An antibody Fv against an Enterococcus RadC-like JAB domain protein

The binder, an antibody Fv, covers two helical stretches and an acidic loop on a RadC-like JAB domain-containing protein from Enterococcus. Computation supplies every structure here and every verdict on whether a change strengthens, weakens or preserves binding; nothing is measured.

Target sequence: MKSADMLTALSTNASDNDPEGIFYMHNSQLLAFTGIRIDSTNNLVLYRENKKPNLTMKEFLTTLMKNKKLALMYLSGAESQNIYGFRMENRKIII

Starting design: VH: EVQLVESGGGLVQPGGSLRLSCATSGFNFSDYTMSWVRQPPGKALEWLGFIRNEAKGDTTEYSASVKGRFSISRDNSQSILYLQMNTLRAEDSATYYCARGTRFRYTMDYWGQGTSVTVSS VL: DIVMTQSPSSLAVSAGEKVTMSCKSSQSLLHEEYGIILLAWYQQKPGQSPKLLIYWAVMPYSGVPDRFTGSGSGTDFTLTINGVQAEDLAVYYCKQNLRGTTFGGGTKLELK

Predicted starting complex, target first:
Amino acid sequence: MKSADMLTALSTNASDNDPEGIFYMHNSQLLAFTGIRIDSTNNLVLYRENKKPNLTMKEFLTTLMKNKKLALMYLSGAESQNIYGFRMENRKIII
Amino acid sequence: EVQLVESGGGLVQPGGSLRLSCATSGFNFSDYTMSWVRQPPGKALEWLGFIRNEAKGDTTEYSASVKGRFSISRDNSQSILYLQMNTLRAEDSATYYCARGTRFRYTMDYWGQGTSVTVSS
Amino acid sequence: DIVMTQSPSSLAVSAGEKVTMSCKSSQSLLHEEYGIILLAWYQQKPGQSPKLLIYWAVMPYSGVPDRFTGSGSGTDFTLTINGVQAEDLAVYYCKQNLRGTTFGGGTKLELK
């Protein structure tokens, strides 16, 4: 999905609890992303590095807003994965 | 399809009272903050107040222009928003809209068609 | 209280022209926790209710044509229509929602 589509979905989805972070499932564990960058194929990519602080909602939203036309993906292992949607659970965005 | 339909507008004398309704459908009403906005004929939009969603206890905030005279309530089981207007004045004559709030500080994405209120002797 | 000032109050342009209109707030609309700017633009066509065009100063709402662009930061904001069309005849309102909610006075767009 494009970064603009993620922003639209986040802003128009009705949950009254504003999100506190963005997460993914890995080996049955819910893990926070710690960063976001533009990759060599000109996509925005969410990633996790051990012992790094969680990516803030401020950094996440401002990066998406600056790069609205770029596709948003995430790293799982060595491979970029597509993002098809998200769910909200306990103020967590879970992809 | 998201729908908001205001009703209850009409002619009322100064000092009178009127209750407006906003019937909603196509979304989970109890999850949304809802706003009332009015527009006097030929004039700018004026926000009146909002009522927070059920999870935040249906708490309200009002503009200074109507605080103490107007009251916003909601029936989450029937998906209806209300505006109680008391001590009406000629300057309250306007089209009244209800609107649905979005995440991140309640930008208004869906609006009703409006209902007209005229305060005149 | 945050005061919202729009200019001009009205303007007339020919179809296909580029239009800009200004909105100024009495204080910054930046929400520090999320880094978003709590400024929206609404279009109200004659006899219709308002429709959301732009949120967070720069984000087009779903279904809004590409000719509509929001820009600005801090206290100074601009709505741009690149290639005005006949259906764009409307009054345009900016609105802040950082502290309560306040609409600007509107800019009426007319076609020559």

The first helical stretch runs from A4 to N13 and leads into the loop, which carries D16, D18 and E20. The second presents M57, K58, L61 and M65, with K68 just beyond. Binder residues are marked heavy or light, and unmarked residues belong to the target. Numbering is sequential along each chain.

1. Assuming the binder acquires light E33K and light I36L, both in CDR-L1, the complex is predicted to be more stable. Light E33 only grazes K58, whereas the lysine forms a backbone-to-backbone hydrogen bond with it, despite lying near the like-charged R91. Leucine at light 36 rests against L61 as isoleucine does. Neither change can be credited alone, and both are carried forward.

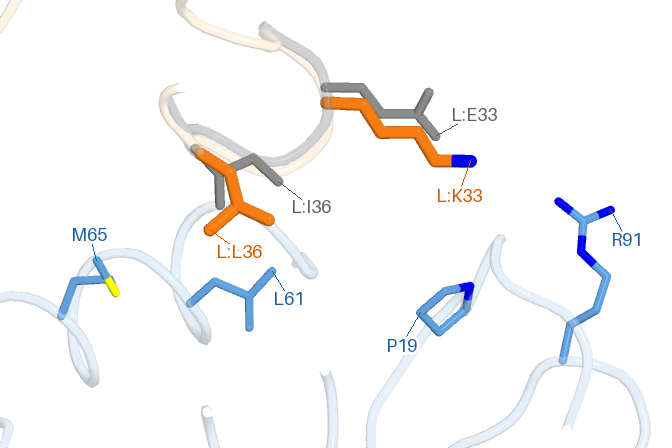
Light E33K and I36L near target P19, L61, M65 and R91, with old side chains gray, new ones orange and target residues blue. Each close-up shows one of several predicted models, with close polar atoms joined by dashes; the text goes by what most predictions agree on, which may be fewer bonds.

2. Under the light W56V change, interaction with the target is predicted to be strongly disfavoured. This CDR-L2 tryptophan lies against L7 and S11, while valine merely brushes M65. The salt bridge from heavy R105 to D18 also disappears. A small branched side chain probably cannot cover the helix as the broad indole ring does, and tryptophan stays.

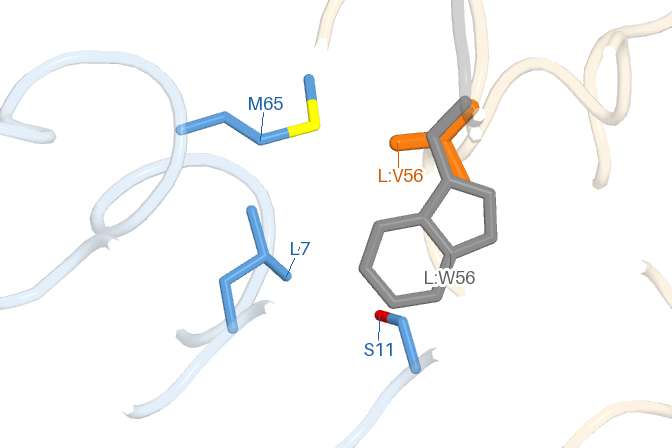
Light W56V with target L7, S11 and M65.

3. With the best design so far as the baseline, light I37Q leaves predicted affinity about level. Neither side chain at this CDR-L1 position makes a lasting target contact, which may explain the tolerance. Nearby, light K33 gains a salt bridge to E20, while heavy F104 trades S11 for D18. The change is not adopted here.

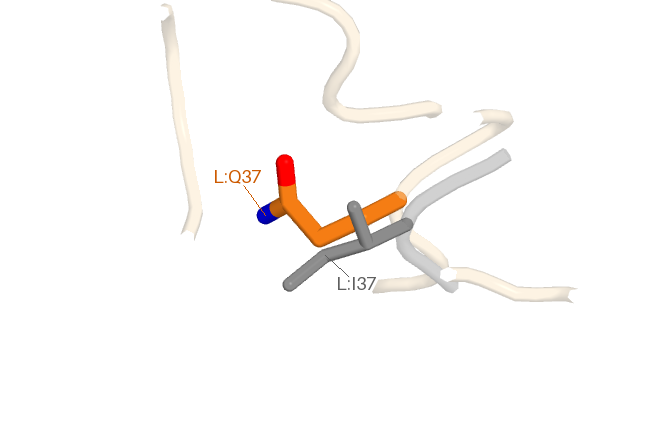
Light I37Q, with no target residue close enough to draw.

4. After heavy R105Y, modelled binding deteriorates. The CDR-H3 arginine forms a salt bridge with D18 in the acidic loop, and tyrosine scarcely reaches that residue. Losing the charge pair is the likely cost, and arginine is retained.

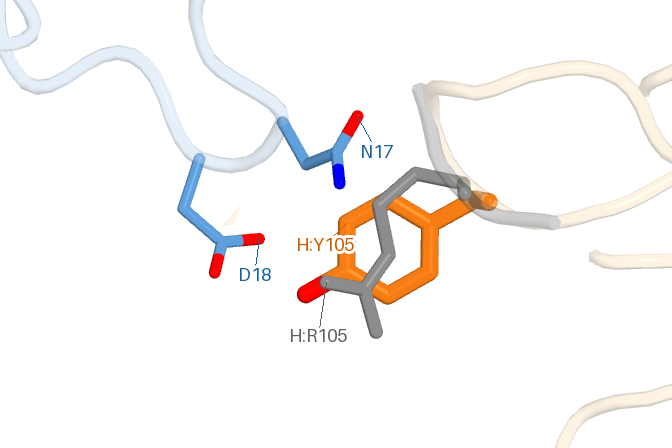
Heavy R105Y with target N17 and D18.

5. The mutant combining heavy R105K, heavy Y106I and light Y34H shows greatly reduced binding in the model. Lysine keeps the positive charge at heavy 105 but holds no steady contact with D18. Heavy I106 reaches S11, where the tyrosine had no stable partner. In CDR-L1, light Y34 lies across D18, P19, M57 and L61 and hydrogen-bonds to the P19 backbone; histidine keeps only D18 and L61. The lost salt bridge plausibly contributes, but the effects cannot be separated, and all three changes are dropped.

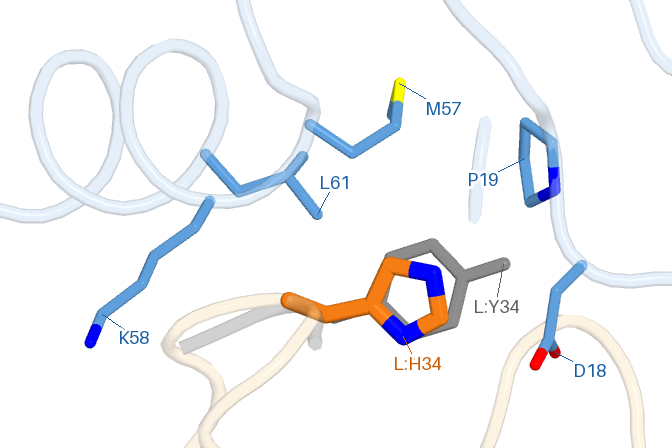
Light Y34H with target D18, P19, M57, K58 and L61.

6. The binder with heavy N53S is expected to bind more avidly than the best design so far. This CDR-H2 asparagine meets D16 in the starting design but has no steady contact after the first mutant. Serine sits against D16 and hydrogen-bonds to it, with backbone taking part as well. A short hydroxyl side chain seems to suit this close approach to the loop, and the change is kept.

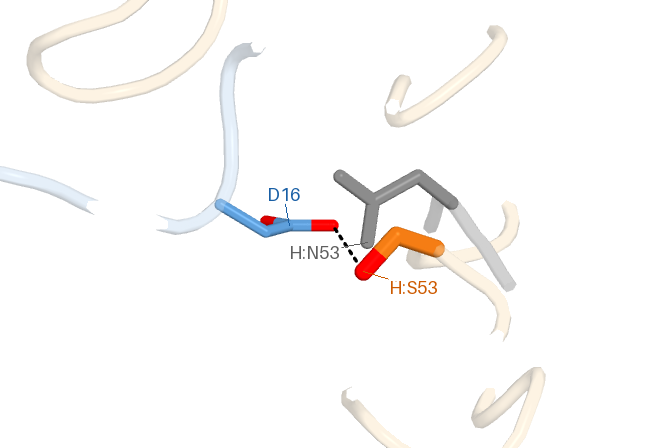
Heavy N53S with target D16.

7. Assuming the binder acquires light I37Q, V58S and M59L, the modelled complex is more stable. In CDR-L2, light V58 only skims M65 and K68, whereas serine offers K68 a hydrogen bond. Leucine at light 59 keeps the methionine's contacts with L7, M65 and K68 and adds A4. Light Q37 still has no steady partner and was neutral alone, so the gain probably comes from the CDR-L2 pair. All three are carried forward.

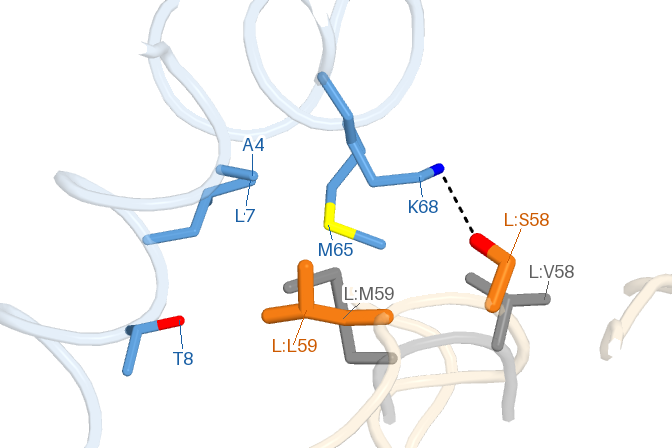
Light M59L and V58S with target A4, L7, T8, M65 and K68.

8. Under the light R99K change, the predicted interaction is essentially unaffected. Both residues are positive, and neither engages the target consistently from this CDR-L3 position. Arginine remains.

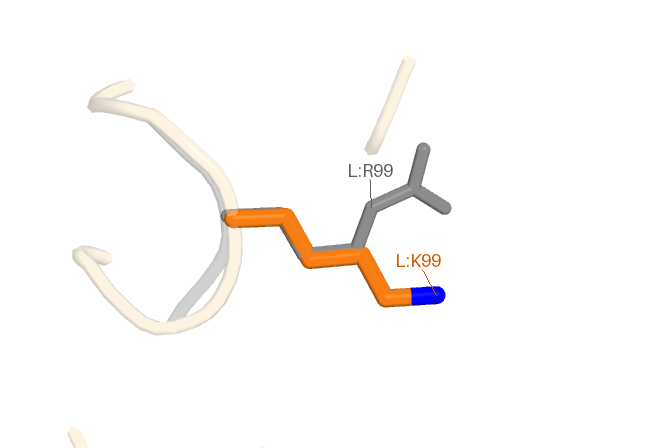
Light R99K, with no target residue within drawing range.

9. With the best design so far as the baseline, light L59F keeps computed affinity about the same. Phenylalanine covers A4, L7, M65 and K68 as leucine does and extends to T8, while heavy F104 loses its hold on S11. The site appears to accept either hydrophobic shape without rewarding extra bulk. Leucine stays.

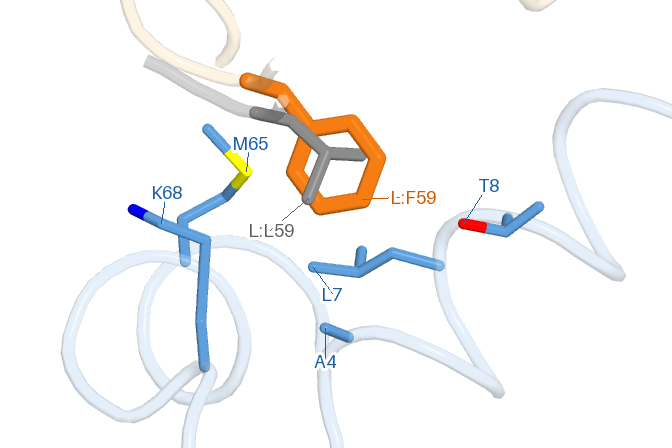
Light L59F with target A4, L7, T8, M65 and K68.

10. After light G35N and light S58T, predicted binding deteriorates sharply. The CDR-L1 glycine hardly meets K58 and T62, whereas asparagine presses against K58 and hydrogen-bonds to T62. Threonine at light 58 loses the serine's hydrogen bond to K68. That loss may matter, or the loop may need glycine's backbone freedom more than new contacts. Neither change is kept.

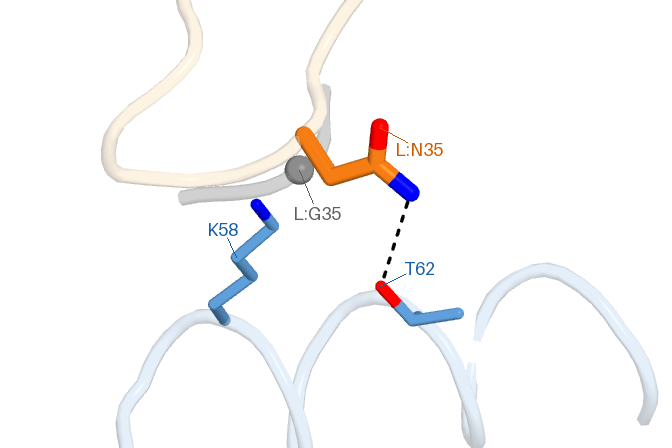
Light G35N with target K58 and T62.

11. The mutant with heavy K56R, heavy R103L and light Y34N shows much weaker binding in the model. Arginine at heavy 56, in CDR-H2, keeps the lysine's packing on D16 and N17 and adds hydrogen bonds to both. Heavy R103, in CDR-H3, bonds to the backbones of S11 and A14; leucine instead bonds backbone-to-backbone with N13 and rests on L10, N13, A14 and P19. Light N34 gives up the tyrosine's broad contact, and heavy R105 loses D18. A rearranged CDR-H3 may contribute, though no single change is isolated, and all are discarded.

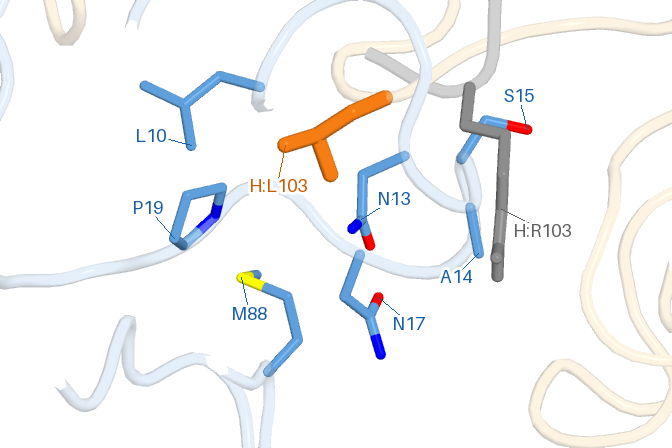
Heavy R103L with target L10, N13, A14, S15, N17, P19 and M88.

12. The binder with heavy S53A, heavy K56S and light L36M is expected to bind far less avidly than the best design so far. Heavy A53 has no hydroxyl and bonds to D16 only through backbone. Heavy S56 hydrogen-bonds to D16 but lacks the lysine's packing on D16 and N17, and removes a positive charge beside the acidic loop. Light M36 contacts M65 in place of L61. Any of these could be costly, and none is kept.

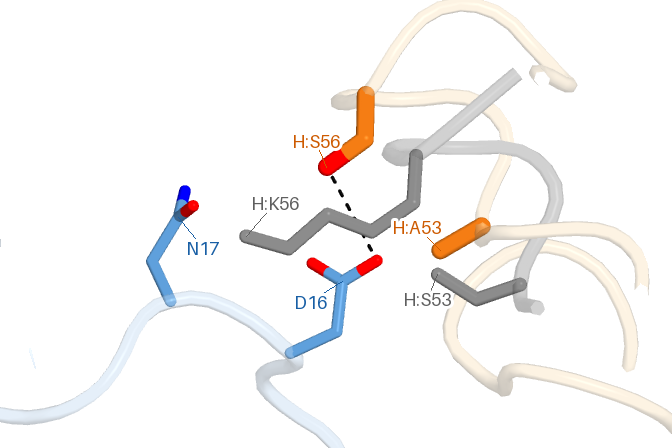
Heavy K56S and S53A with target D16 and N17.

13. Assuming the binder acquires light E32D, Y34L and Y55F, the complex is predicted to be about as stable as before. Light D32 preserves the CDR-L1 salt bridge to K58 and adds a hydrogen bond involving backbone. Light L34 retains only L61 among the tyrosine's partners. Light F55, in the framework, still lies on S11 but cannot hydrogen-bond to it. Neither tyrosine is indispensable in this combination, although gains may mask losses. The changes are not adopted.

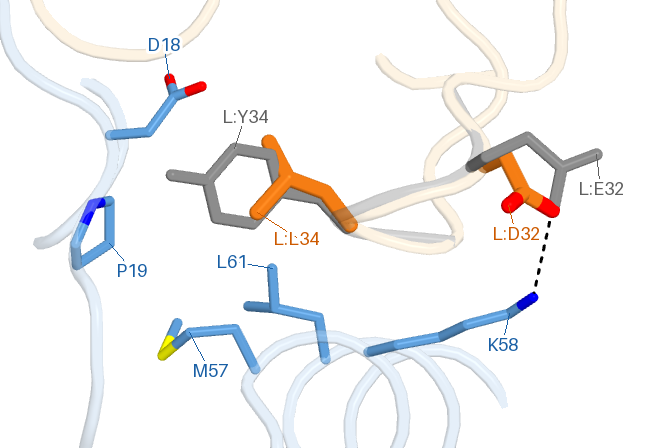
Light Y34L and E32D with target D18, P19, M57, K58 and L61.

14. Under heavy S53R and heavy Y106K together, the modelled interaction is disfavoured. Heavy R53 replaces the serine's hydrogen bond with a salt bridge, packing and a bond to the backbone, all at D16. Heavy 106 has no steady partner either way, while heavy R103 loses its contacts with S11 and T12. A disturbed CDR-H3 may outweigh the new charge pair, though either change could be responsible. Both are dropped.

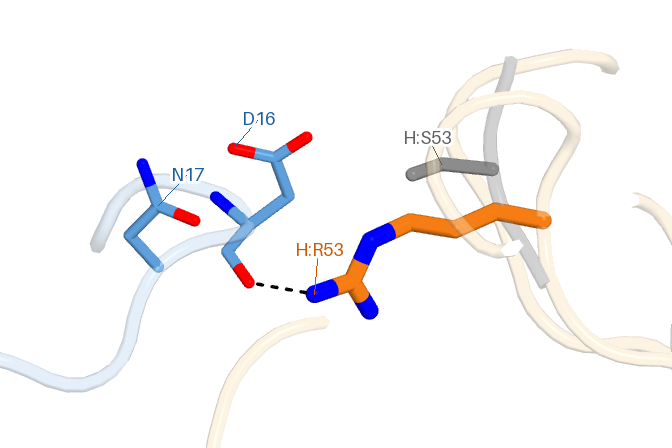
Heavy S53R with target D16 and N17.

15. With the best design so far as the baseline, heavy D31E leaves predicted affinity about unchanged. Both acids at this CDR-H1 position make only glancing contact with D16, so extra length seems to matter little. The change is not kept.

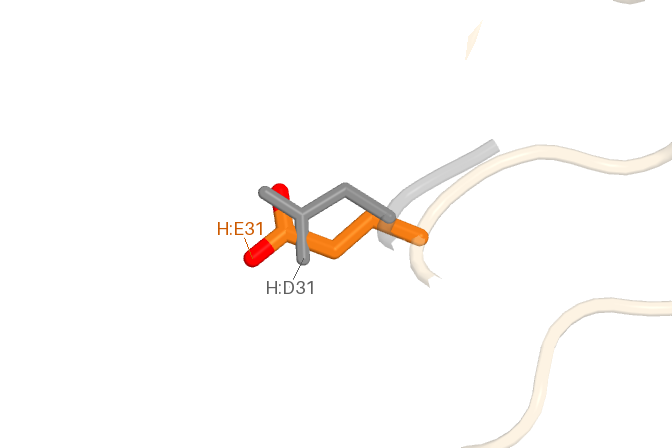
Heavy D31E, with no target residue near enough to show.

16. After heavy D31N, heavy D58S and light Y61R, computed binding improves. Heavy 31 still only grazes D16, and neither heavy 58 in CDR-H2 nor light 61 in CDR-L2 has a steady contact before or after. Direct contacts therefore do not explain the gain. Removing two acids and adding an arginine makes the binder more positive, which may suit the acidic loop at longer range. All three changes are carried forward.

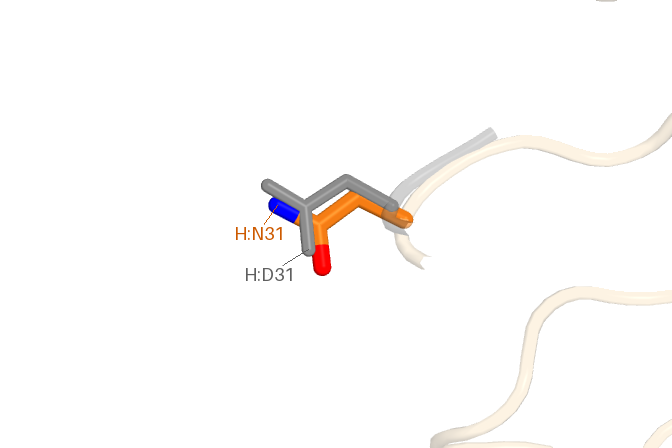
Heavy D31N, with no target residue close enough to appear.

17. The mutant with light G35A and light L36F shows greatly reduced predicted binding. Beforehand, light G35 sits at the edge of K58 and T62, and light L36 rests on L61. The mutant yields no reliable bound structure, so its contacts are unknown. Added bulk may crowd CDR-L1 against the helix, but this is conjecture. Neither change is kept.

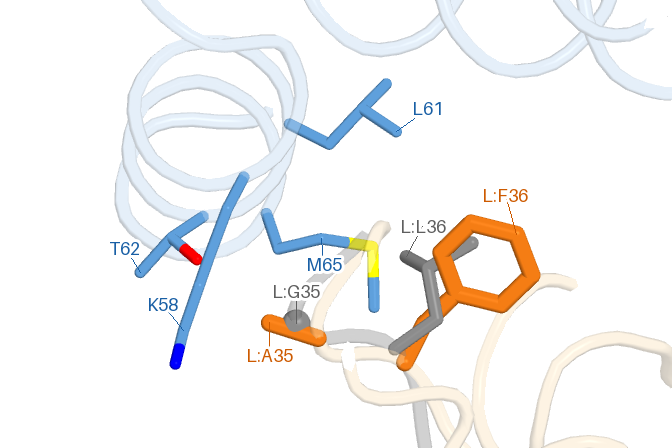
Light L36F and G35A with target K58, L61, T62 and M65.

The best design overall is mutant 16, which carries heavy D31N, N53S and D58S with light E33K, I36L, I37Q, V58S, M59L and Y61R. It is predicted to bind far better than the start, and its interface is modelled with confidence.

Final design: VH: EVQLVESGGGLVQPGGSLRLSCATSGFNFSNYTMSWVRQPPGKALEWLGFIRSEAKGSTTEYSASVKGRFSISRDNSQSILYLQMNTLRAEDSATYYCARGTRFRYTMDYWGQGTSVTVSS VL: DIVMTQSPSSLAVSAGEKVTMSCKSSQSLLHEKYGLQLLAWYQQKPGQSPKLLIYWASLPRSGVPDRFTGSGSGTDFTLTINGVQAEDLAVYYCKQNLRGTTFGGGTKLELK

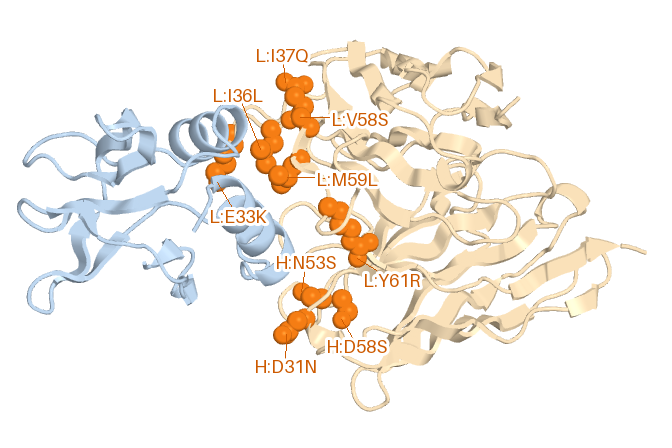
The whole final complex, with the target pale blue, the binder pale orange and side chains that differ from the start as orange spheres.

At the target's acidic loop, the predictions favor hydrogen-bond donors and positive charge: a small serine at heavy 53 for D16 and arginine at heavy 105 for D18. Heavy K56 at D16 and light K33 at E20 complete this set, with less direct support, and fewer acids nearby may help. Heavy R103 and F104 hold S11 through their backbones.

On the helices, the predictions favor hydrophobic cover edged by polar partners: tryptophan at light 56 over L7, S11 and M65, leucine or phenylalanine at light 59, and leucine at light 36 on L61. An acid at light 32 pairs with K58, and serine at light 58 bonds to K68. Light Y34 and Y55 contact L61 and S11 respectively, and can give way to leucine and phenylalanine alongside light E32D.

The predictions argue most directly against shrinking light W56 to valine or replacing heavy R105 with tyrosine. Replacing light G35, putting histidine or asparagine at light 34, and putting alanine or arginine at heavy 53 also accompany predicted losses, though only in combination with other changes.